# Side-chain preferences of a nanobody against a DUF930 protein

The target is a DUF930 domain-containing protein from Rhizobiaceae.

Target sequence: MIRPSRMLSAKVLSDPRSRKARKELALLSPPDQVEQLCGLEAMAQVGMWSETFRPDRIVAYAMADPQTNGNSFLAKGAALHSGRAWYALEFKCDLTEDRKKVVSFEFRVGEAIPREDWAEHNLPDEDTSVAPD

Starting nanobody, numbered sequentially along the chain: EVQLVESGGGLVQPGGSLRLSCAASGGSSSIDRSGWFRQAPGKEREFVAAINAPYDWTAYADSVKGRFTISADNSKNTAYLQMNSLKPEDTAVYYCAKPREGPSDDWGQGTLVTVSS

Predicted structure:
């Protein structure tokens, strides 16, 4: 697991270009807010780690249900979209007591998920009948 | 293509310190994003530390956090791994590499670090 020295999601959300994302986040239930916030952190951290990844989407439950314990969100079977492929992703996201900020984060990017498996994991393909998101 | 060459390994006592170097050749500004990995005998290669220097970003494995520090010196095209409070379990061959997703990561010969009393 890779553990970054600083958290990135607060700066990402404060950017004027993230206004729509902030509004959508505020409308979610508290559990969904945690999942979304941790997903934003994951995409930002993977982008810092790798020159080639351009993360634009995460499905936290693609290959296994996430686990929440107190202020910790653990996604052992997440998937990360970058370019034209989905990649296996594991991450652990620890939040403040009020769950509005990420205070620690760790992740591992796995191999590309075979395209024939995307439908089984609810991973969209642009030209398929599989629902987006 | 950029070649990364490790140096600075050796024998050190538990609790000691050692500084590894990763020199880049055959290219420019290639050291700004780099990482250290290690492999002990009979074990899989594991992540140690990474840096993205322009963004003031570093990452560490939990086993080395607080003891190891990664840095980069662009004027010398060199990255460093400062290893403090060394333990016998830090004994491994240490490799530097650019963090990449692909089959063509160019691993050098590495540099051996032995921590033994």
């Amino acid at each position: 697991m890779i553990r970054p020295s600083r958290m990135l999601s607060a700066k990402v959300l404060s950017d004027p270009r993230s206004r729509k994302a902030r509004k959508e986040l505020a409308l979610l239930s508290p559990p969904d807010q945690v999942e979304q916030l941790c997903g934003l952190e994951a995409m930002a951290q993977v982008g810092m780690w790798s020159e080639t990844f351009r993360p634009d989407r995460i499905v936290a439950y693609a290959m296994a249900d996430p686990q929440t314990n107190g202020n910790s969100f653990l996604a052992k079977g997440a998937a990360l979209h970058s370019g034209r492929a989905w990649y296996a992703l594991e991450f652990k996201c620890d939040l403040t007591e009020d769950r509005k900020k990420v205070v620690s984060f760790e992740f591992r990017v796995g191999e590309a998920i075979p395209r024939e498996d995307w439908a089984e994991h609810n991973l969209p393909d642009e030209d398929t009948s599989v629902a987006p998101d | 293509e950029v070649q990364l060459v490790e140096s600075g390994g050796g024998l050190v006592q538990p609790g000691g310190s050692l500084r590894l170097s990763c020199a880049a050749s055959g290219g420019s500004s290639s050291i700004d994003r780099s990482g250290w990995f290690r492999q002990a005998p009979g074990k899989e290669r594991e992540f140690v530390a990474a840096i993205n220097a322009p963004y003031d970003w570093t990452a560490y494995a939990d086993s080395v956090k607080g003891r190891f520090t990664i840095s980069a010196d662009n004027s010398k095209n060199t990255a460093y791994l400062q290893m403090n409070s060394l333990k016998p379990e830090d004994t491994a061959v240490y490799y530097c590499a650019k963090p990449r997703e692909g089959p063509s990561d160019d691993w050098g010969q590495g540099t051996l670090v032995t921590v033994s009393s």

Every structure here is computed, and all statements about binding rest on those predictions, not on measurement.

## CDR2 and the target's N-terminus

Trial 1 introduces T58L and A59E into CDR2 and is predicted to diminish binding greatly. In the starting design, binder T58 hydrogen-bonds to target S5 through both backbone and side chain, while binder A59 rests against target P4. The variant cannot be placed reliably, but leucine lacks a hydroxyl, and glutamate may be too large and polar beside the proline. The starting design remains the running best.

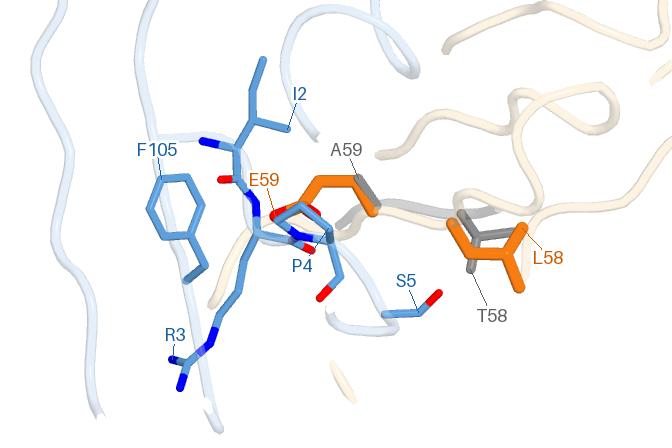
T58L and A59E are overlaid on the starting pose near target P4 and S5, with old side chains gray, new ones orange and target residues blue. Each close-up shows one of several predicted models, with close polar atoms joined by dashes; the text goes by what most predictions agree on, which may be fewer bonds.

## The CDR loops around target residues 47 to 53

Trial 2, R33G with Y55V, scores below the running best. Binder R33, in CDR1, lies against target S50 and E51 and hydrogen-bonds to the S50 backbone, whereas glycine only grazes target W49. Valine at 55 preserves the tyrosine's contact with target M48 and adds a backbone bond to target R6. Binder E101 also switches its hydrogen bond from target T52 to Y87. The contacts lost at 33 may contribute, and neither edit is kept.

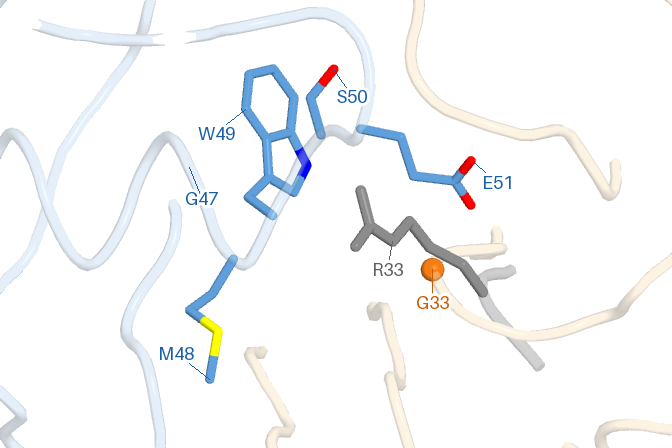
R33G is shown beside target residues G47 to E51.

Trial 3 combines R33N with E101S, and the predicted effect is positive. The short amide of binder N33 hydrogen-bonds to the backbone of target W49 and E51, replacing arginine's bond to S50. In CDR3, serine gives up glutamate's bond to target T52 but keeps contact with target F53, meets Y87 and bonds to the G110 backbone. Binder P99 gains a backbone bond to target S50. Smaller polar side chains may let these loops settle more closely, and both edits enter the running best.

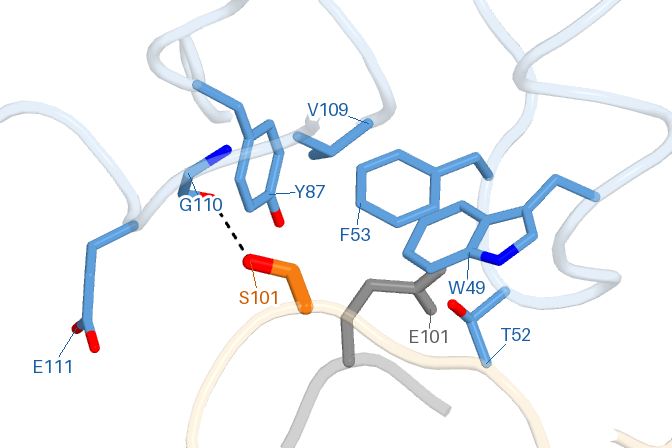
E101S is shown among target T52, F53, Y87 and G110.

In trial 4, S28T and N33R are predicted to be deleterious. Neither residue at binder position 28 touches the target consistently. The restored arginine still lies against target E51, but bonds to the backbone of target G47 instead of W49 and E51. Position 33 is therefore the likelier cause, and N33 is retained.

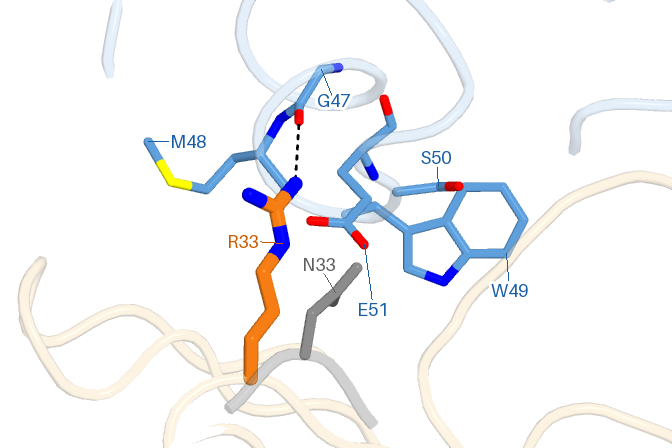
N33R is shown with target G47, W49 and E51.

Trial 5 makes W57V and S101G, and this variant scores far below the running best. No dependable complex emerges. Binder W57 normally spans target P4, M48 and W49 and hydrogen-bonds to Q45, joining the N-terminal segment to a helix. Valine has neither that reach nor a side-chain donor, and glycine removes the serine that meets target F53, Y87 and G110. Both edits are discarded.

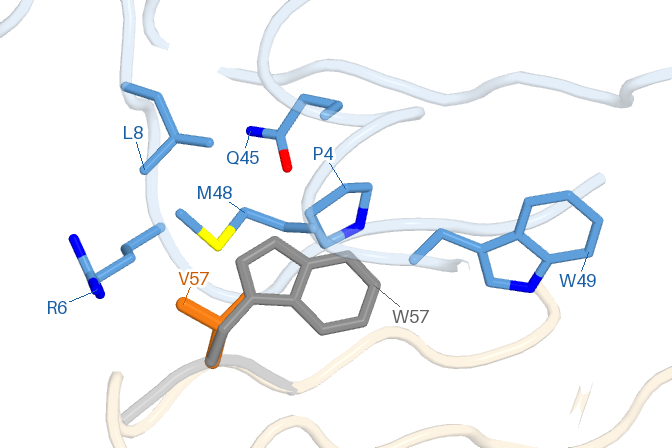
W57V is overlaid on the running best's pose among target P4, Q45, M48 and W49.

With Y55I and S101F, trial 6 is predicted to bind much more weakly. Its position on the target is uncertain, so only the former contacts offer clues. Isoleucine changes the shape presented to target M48, while phenylalanine may crowd the space that serine occupies beside target F53 and Y87. The running best stands.

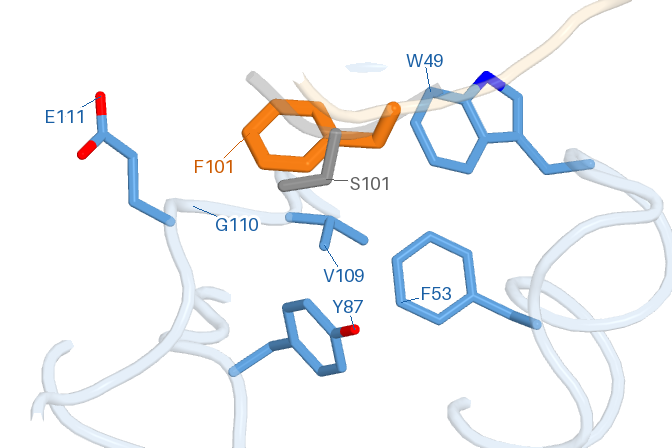
S101F is shown near target F53, Y87 and G110.

Trial 7 pairs Y55V with R100K and is predicted to diminish binding. Valine reproduces the tyrosine's contacts with target M48 and R6, and lysine, like arginine, barely reaches the target. The losses lie elsewhere: binder K65 leaves target R3, and binder P99 and S101 lose their bonds to target S50 and G110, although binder P103 now meets target E111. Local contacts do not explain this result, and the edits are dropped.

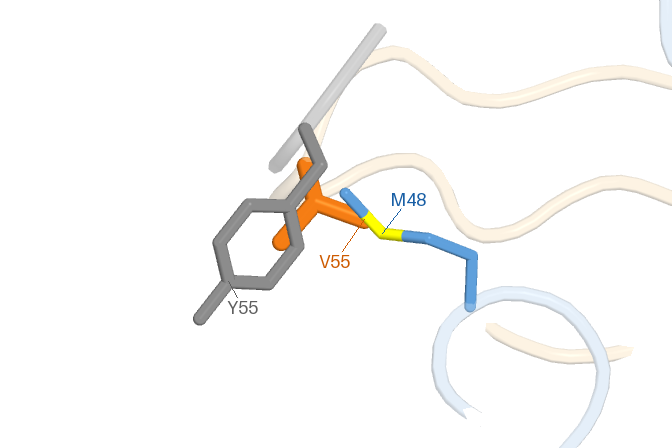
Y55V is shown against target M48.

For trial 8, N33K with R100H, the predicted effect is strongly negative. Lysine bonds to the backbone of target G47, M48 and S50 and lies along W49 to E51, a broader footprint than asparagine's. Histidine at 100 remains peripheral. Binder P99 moves its backbone bond from target S50 to E51, and binder S101 releases target G110. The new contacts do not account for the decline, though trial 4 also hints that a long, positive side chain suits position 33 poorly. Neither edit is kept.

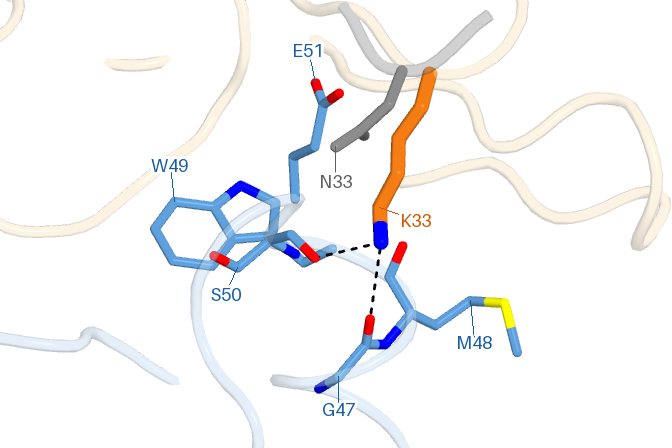
N33K is shown alongside target G47 to E51.

## The target helix and its adjoining loops

Trial 9 tests W57F and T58L, which together are predicted to be strongly deleterious. Phenylalanine still covers target P4, M48 and W49, and leucine keeps the backbone bonds to target S5. What disappears is side-chain hydrogen bonding, from the indole NH to target Q45 and from the threonine hydroxyl to target S5. Hydrophobic coverage alone thus seems insufficient, although the two losses cannot be weighed separately. The running best is unchanged.

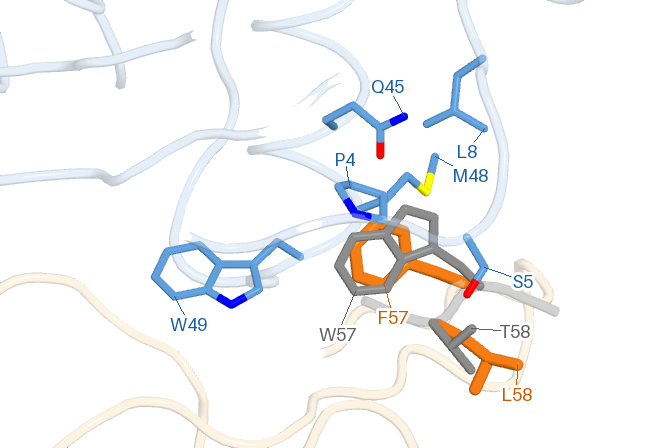
W57F and T58L are shown with target P4, S5, Q45, M48 and W49.

Trial 10, N33E with N52R, is predicted to boost binding substantially. Arginine at 52 keeps asparagine's packing and hydrogen bond at target M48, and is long enough to add a salt bridge to target E51, which binder K98 relinquishes. Binder F47 gains contact with target W49, binder D56 forms a salt bridge with target R6, and binder D62 pairs its backbone with target M1. Glutamate at 33 loses asparagine's backbone bonds and sits near the like charge of target E51. Its own contacts therefore suggest no benefit, making R52 the more plausible contributor. Both edits are carried forward.

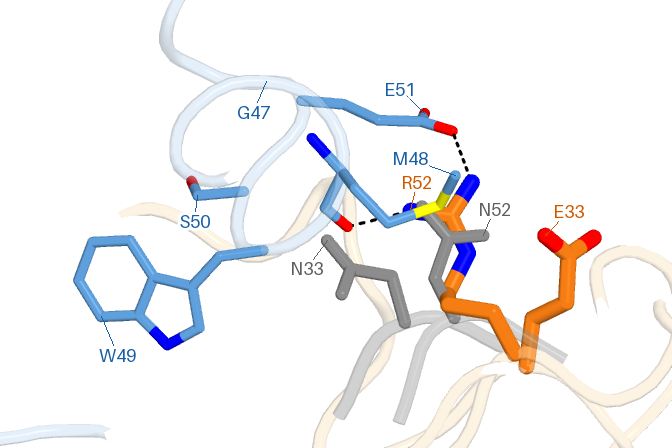
N33E and N52R are shown around target M48 and E51.

Trial 11 makes R52N and S101G and scores well below the new running best. Asparagine retains the bond to the target M48 backbone, but loses the packing there and the salt bridge to target E51. The contacts just gained by binder F47, D56 and D62 also vanish. Since position 101 now only brushes the target as either serine or glycine, the result supports a role for R52, perhaps partly in offsetting the charge of binder E33. The edits are set aside.

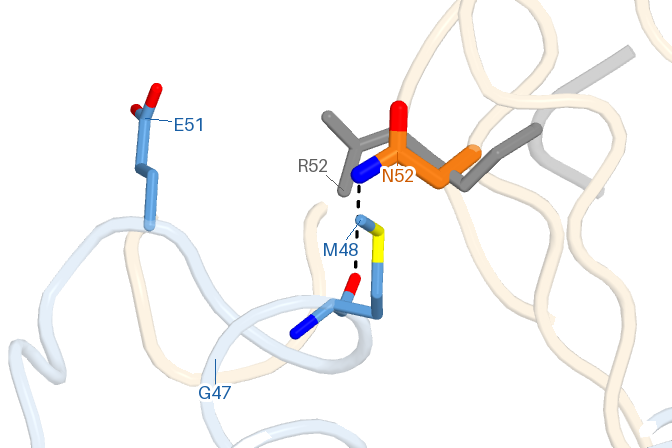
R52N is shown beside target G47, M48 and E51.

In trial 12, R100I and S101D are predicted to diminish binding sharply. In the running best, binder R100 now forms its own salt bridge with target E51, whereas isoleucine lies against target W49. Aspartate at 101 makes more contact than serine, bonding to target S50 and the E51 backbone, but binder P99 loses its backbone bond to target E51. Removing a positive charge and adding a negative one near this glutamate probably outweighs the new bonds. Neither edit is adopted.

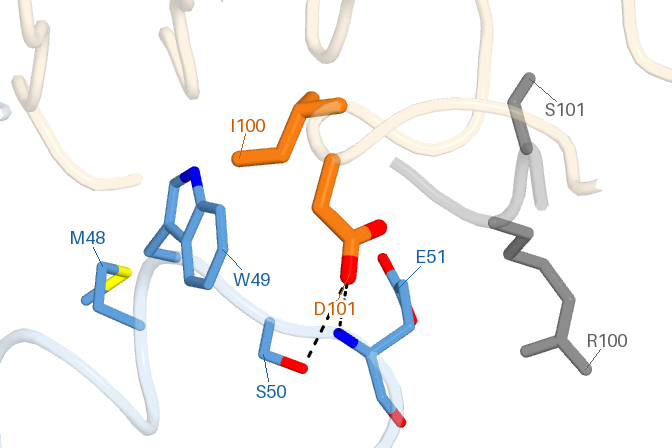
R100I and S101D are shown near target M48 to E51, with the earlier binder laid onto the variant's pose.

## Binder positions 55 to 58

Trial 13, Y55E with W57V, is predicted to bind far more weakly. The model finds no convincing arrangement. Both original aromatic rings cover target M48, and a carboxylate and a small branched side chain are probably poor substitutes against methionine. The running best keeps both rings.

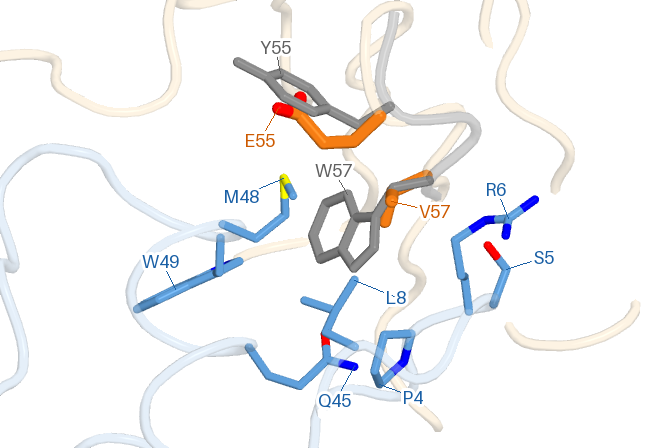
Y55E and W57V are overlaid on the running best's pose near target P4, Q45, M48 and W49.

The edits of trial 14, D56Y and R100K, have a large negative predicted effect. The variant's binding mode is unresolved. Tyrosine cannot replace the salt bridge from binder D56 to target R6, while lysine preserves the charge at 100 but may not match arginine's geometry at target E51. Either could contribute, and both are discarded.

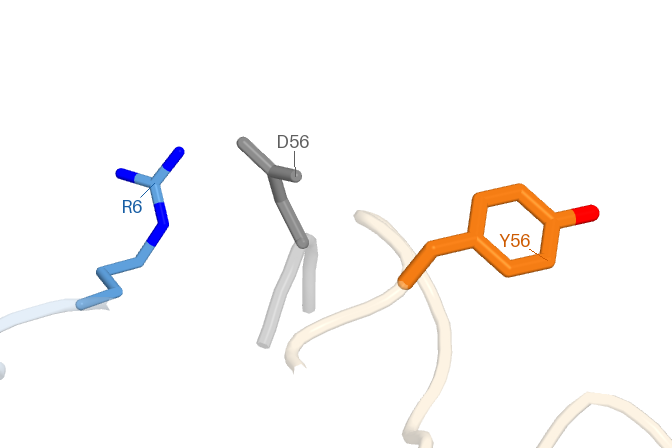
D56Y is overlaid on the running best's pose beside target R6.

Trial 15 introduces W57N and T58H and scores far below the running best. Again no reliable complex is obtained. Both replacements can hydrogen-bond, but asparagine lacks tryptophan's broad surface, and histidine may not fit where threonine meets target S5. Read with trial 9, this suggests that these positions need shape and polarity together. The edits are not retained.

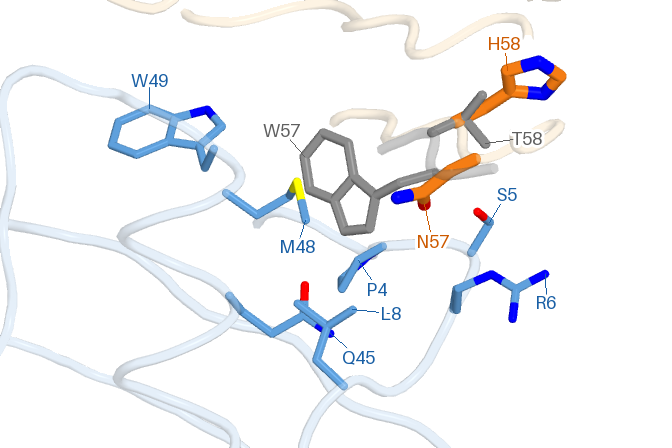
W57N and T58H are overlaid on the running best's pose among target P4, S5, Q45, M48 and W49.

## What the target asks of a binder

The overall best is the design from trial 10, carrying R33E, N52R and E101S. It is predicted to bind much more tightly than the starting nanobody, with moderate confidence in the modelled interface.

Final sequence: EVQLVESGGGLVQPGGSLRLSCAASGGSSSIDESGWFRQAPGKEREFVAAIRAPYDWTAYADSVKGRFTISADNSKNTAYLQMNSLKPEDTAVYYCAKPRSGPSDDWGQGTLVTVSS

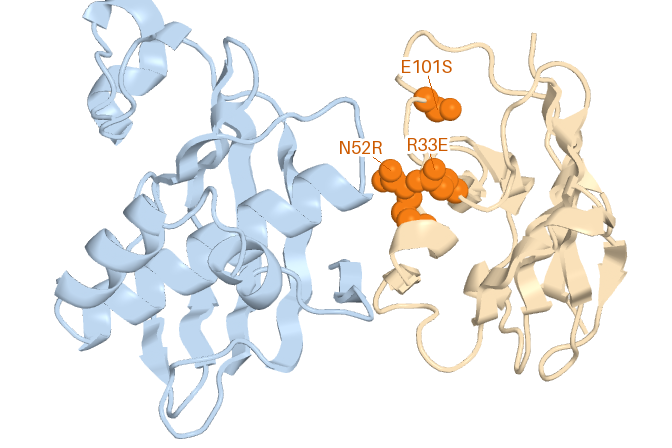
The final complex shows the target in pale blue, the binder in pale orange and the side chains changed from the start as orange spheres.

Because every trial changes two residues, preferences at single positions remain inferences. The predictions favor an intact CDR2, with Y55 against target M48, a large aromatic donor at 57 covering target P4, M48 and W49 and reaching Q45, threonine at 58 for target S5, and a small residue at 59. Backbone bonds from binder T58, Y60 and D62 follow the target's N-terminal segment.

They also favor complementary charges: binder R52 and R100 facing target E51, binder D56 facing target R6, and binder D62 facing target R3. Serine is preferred at 101, while 33 accepts asparagine, or glutamate alongside R52. The changes to avoid, on this evidence, are shrinking the aromatic residues, removing the side-chain hydrogen bonds at 57 and 58, breaking the salt bridges, and placing a long, positive side chain at 33.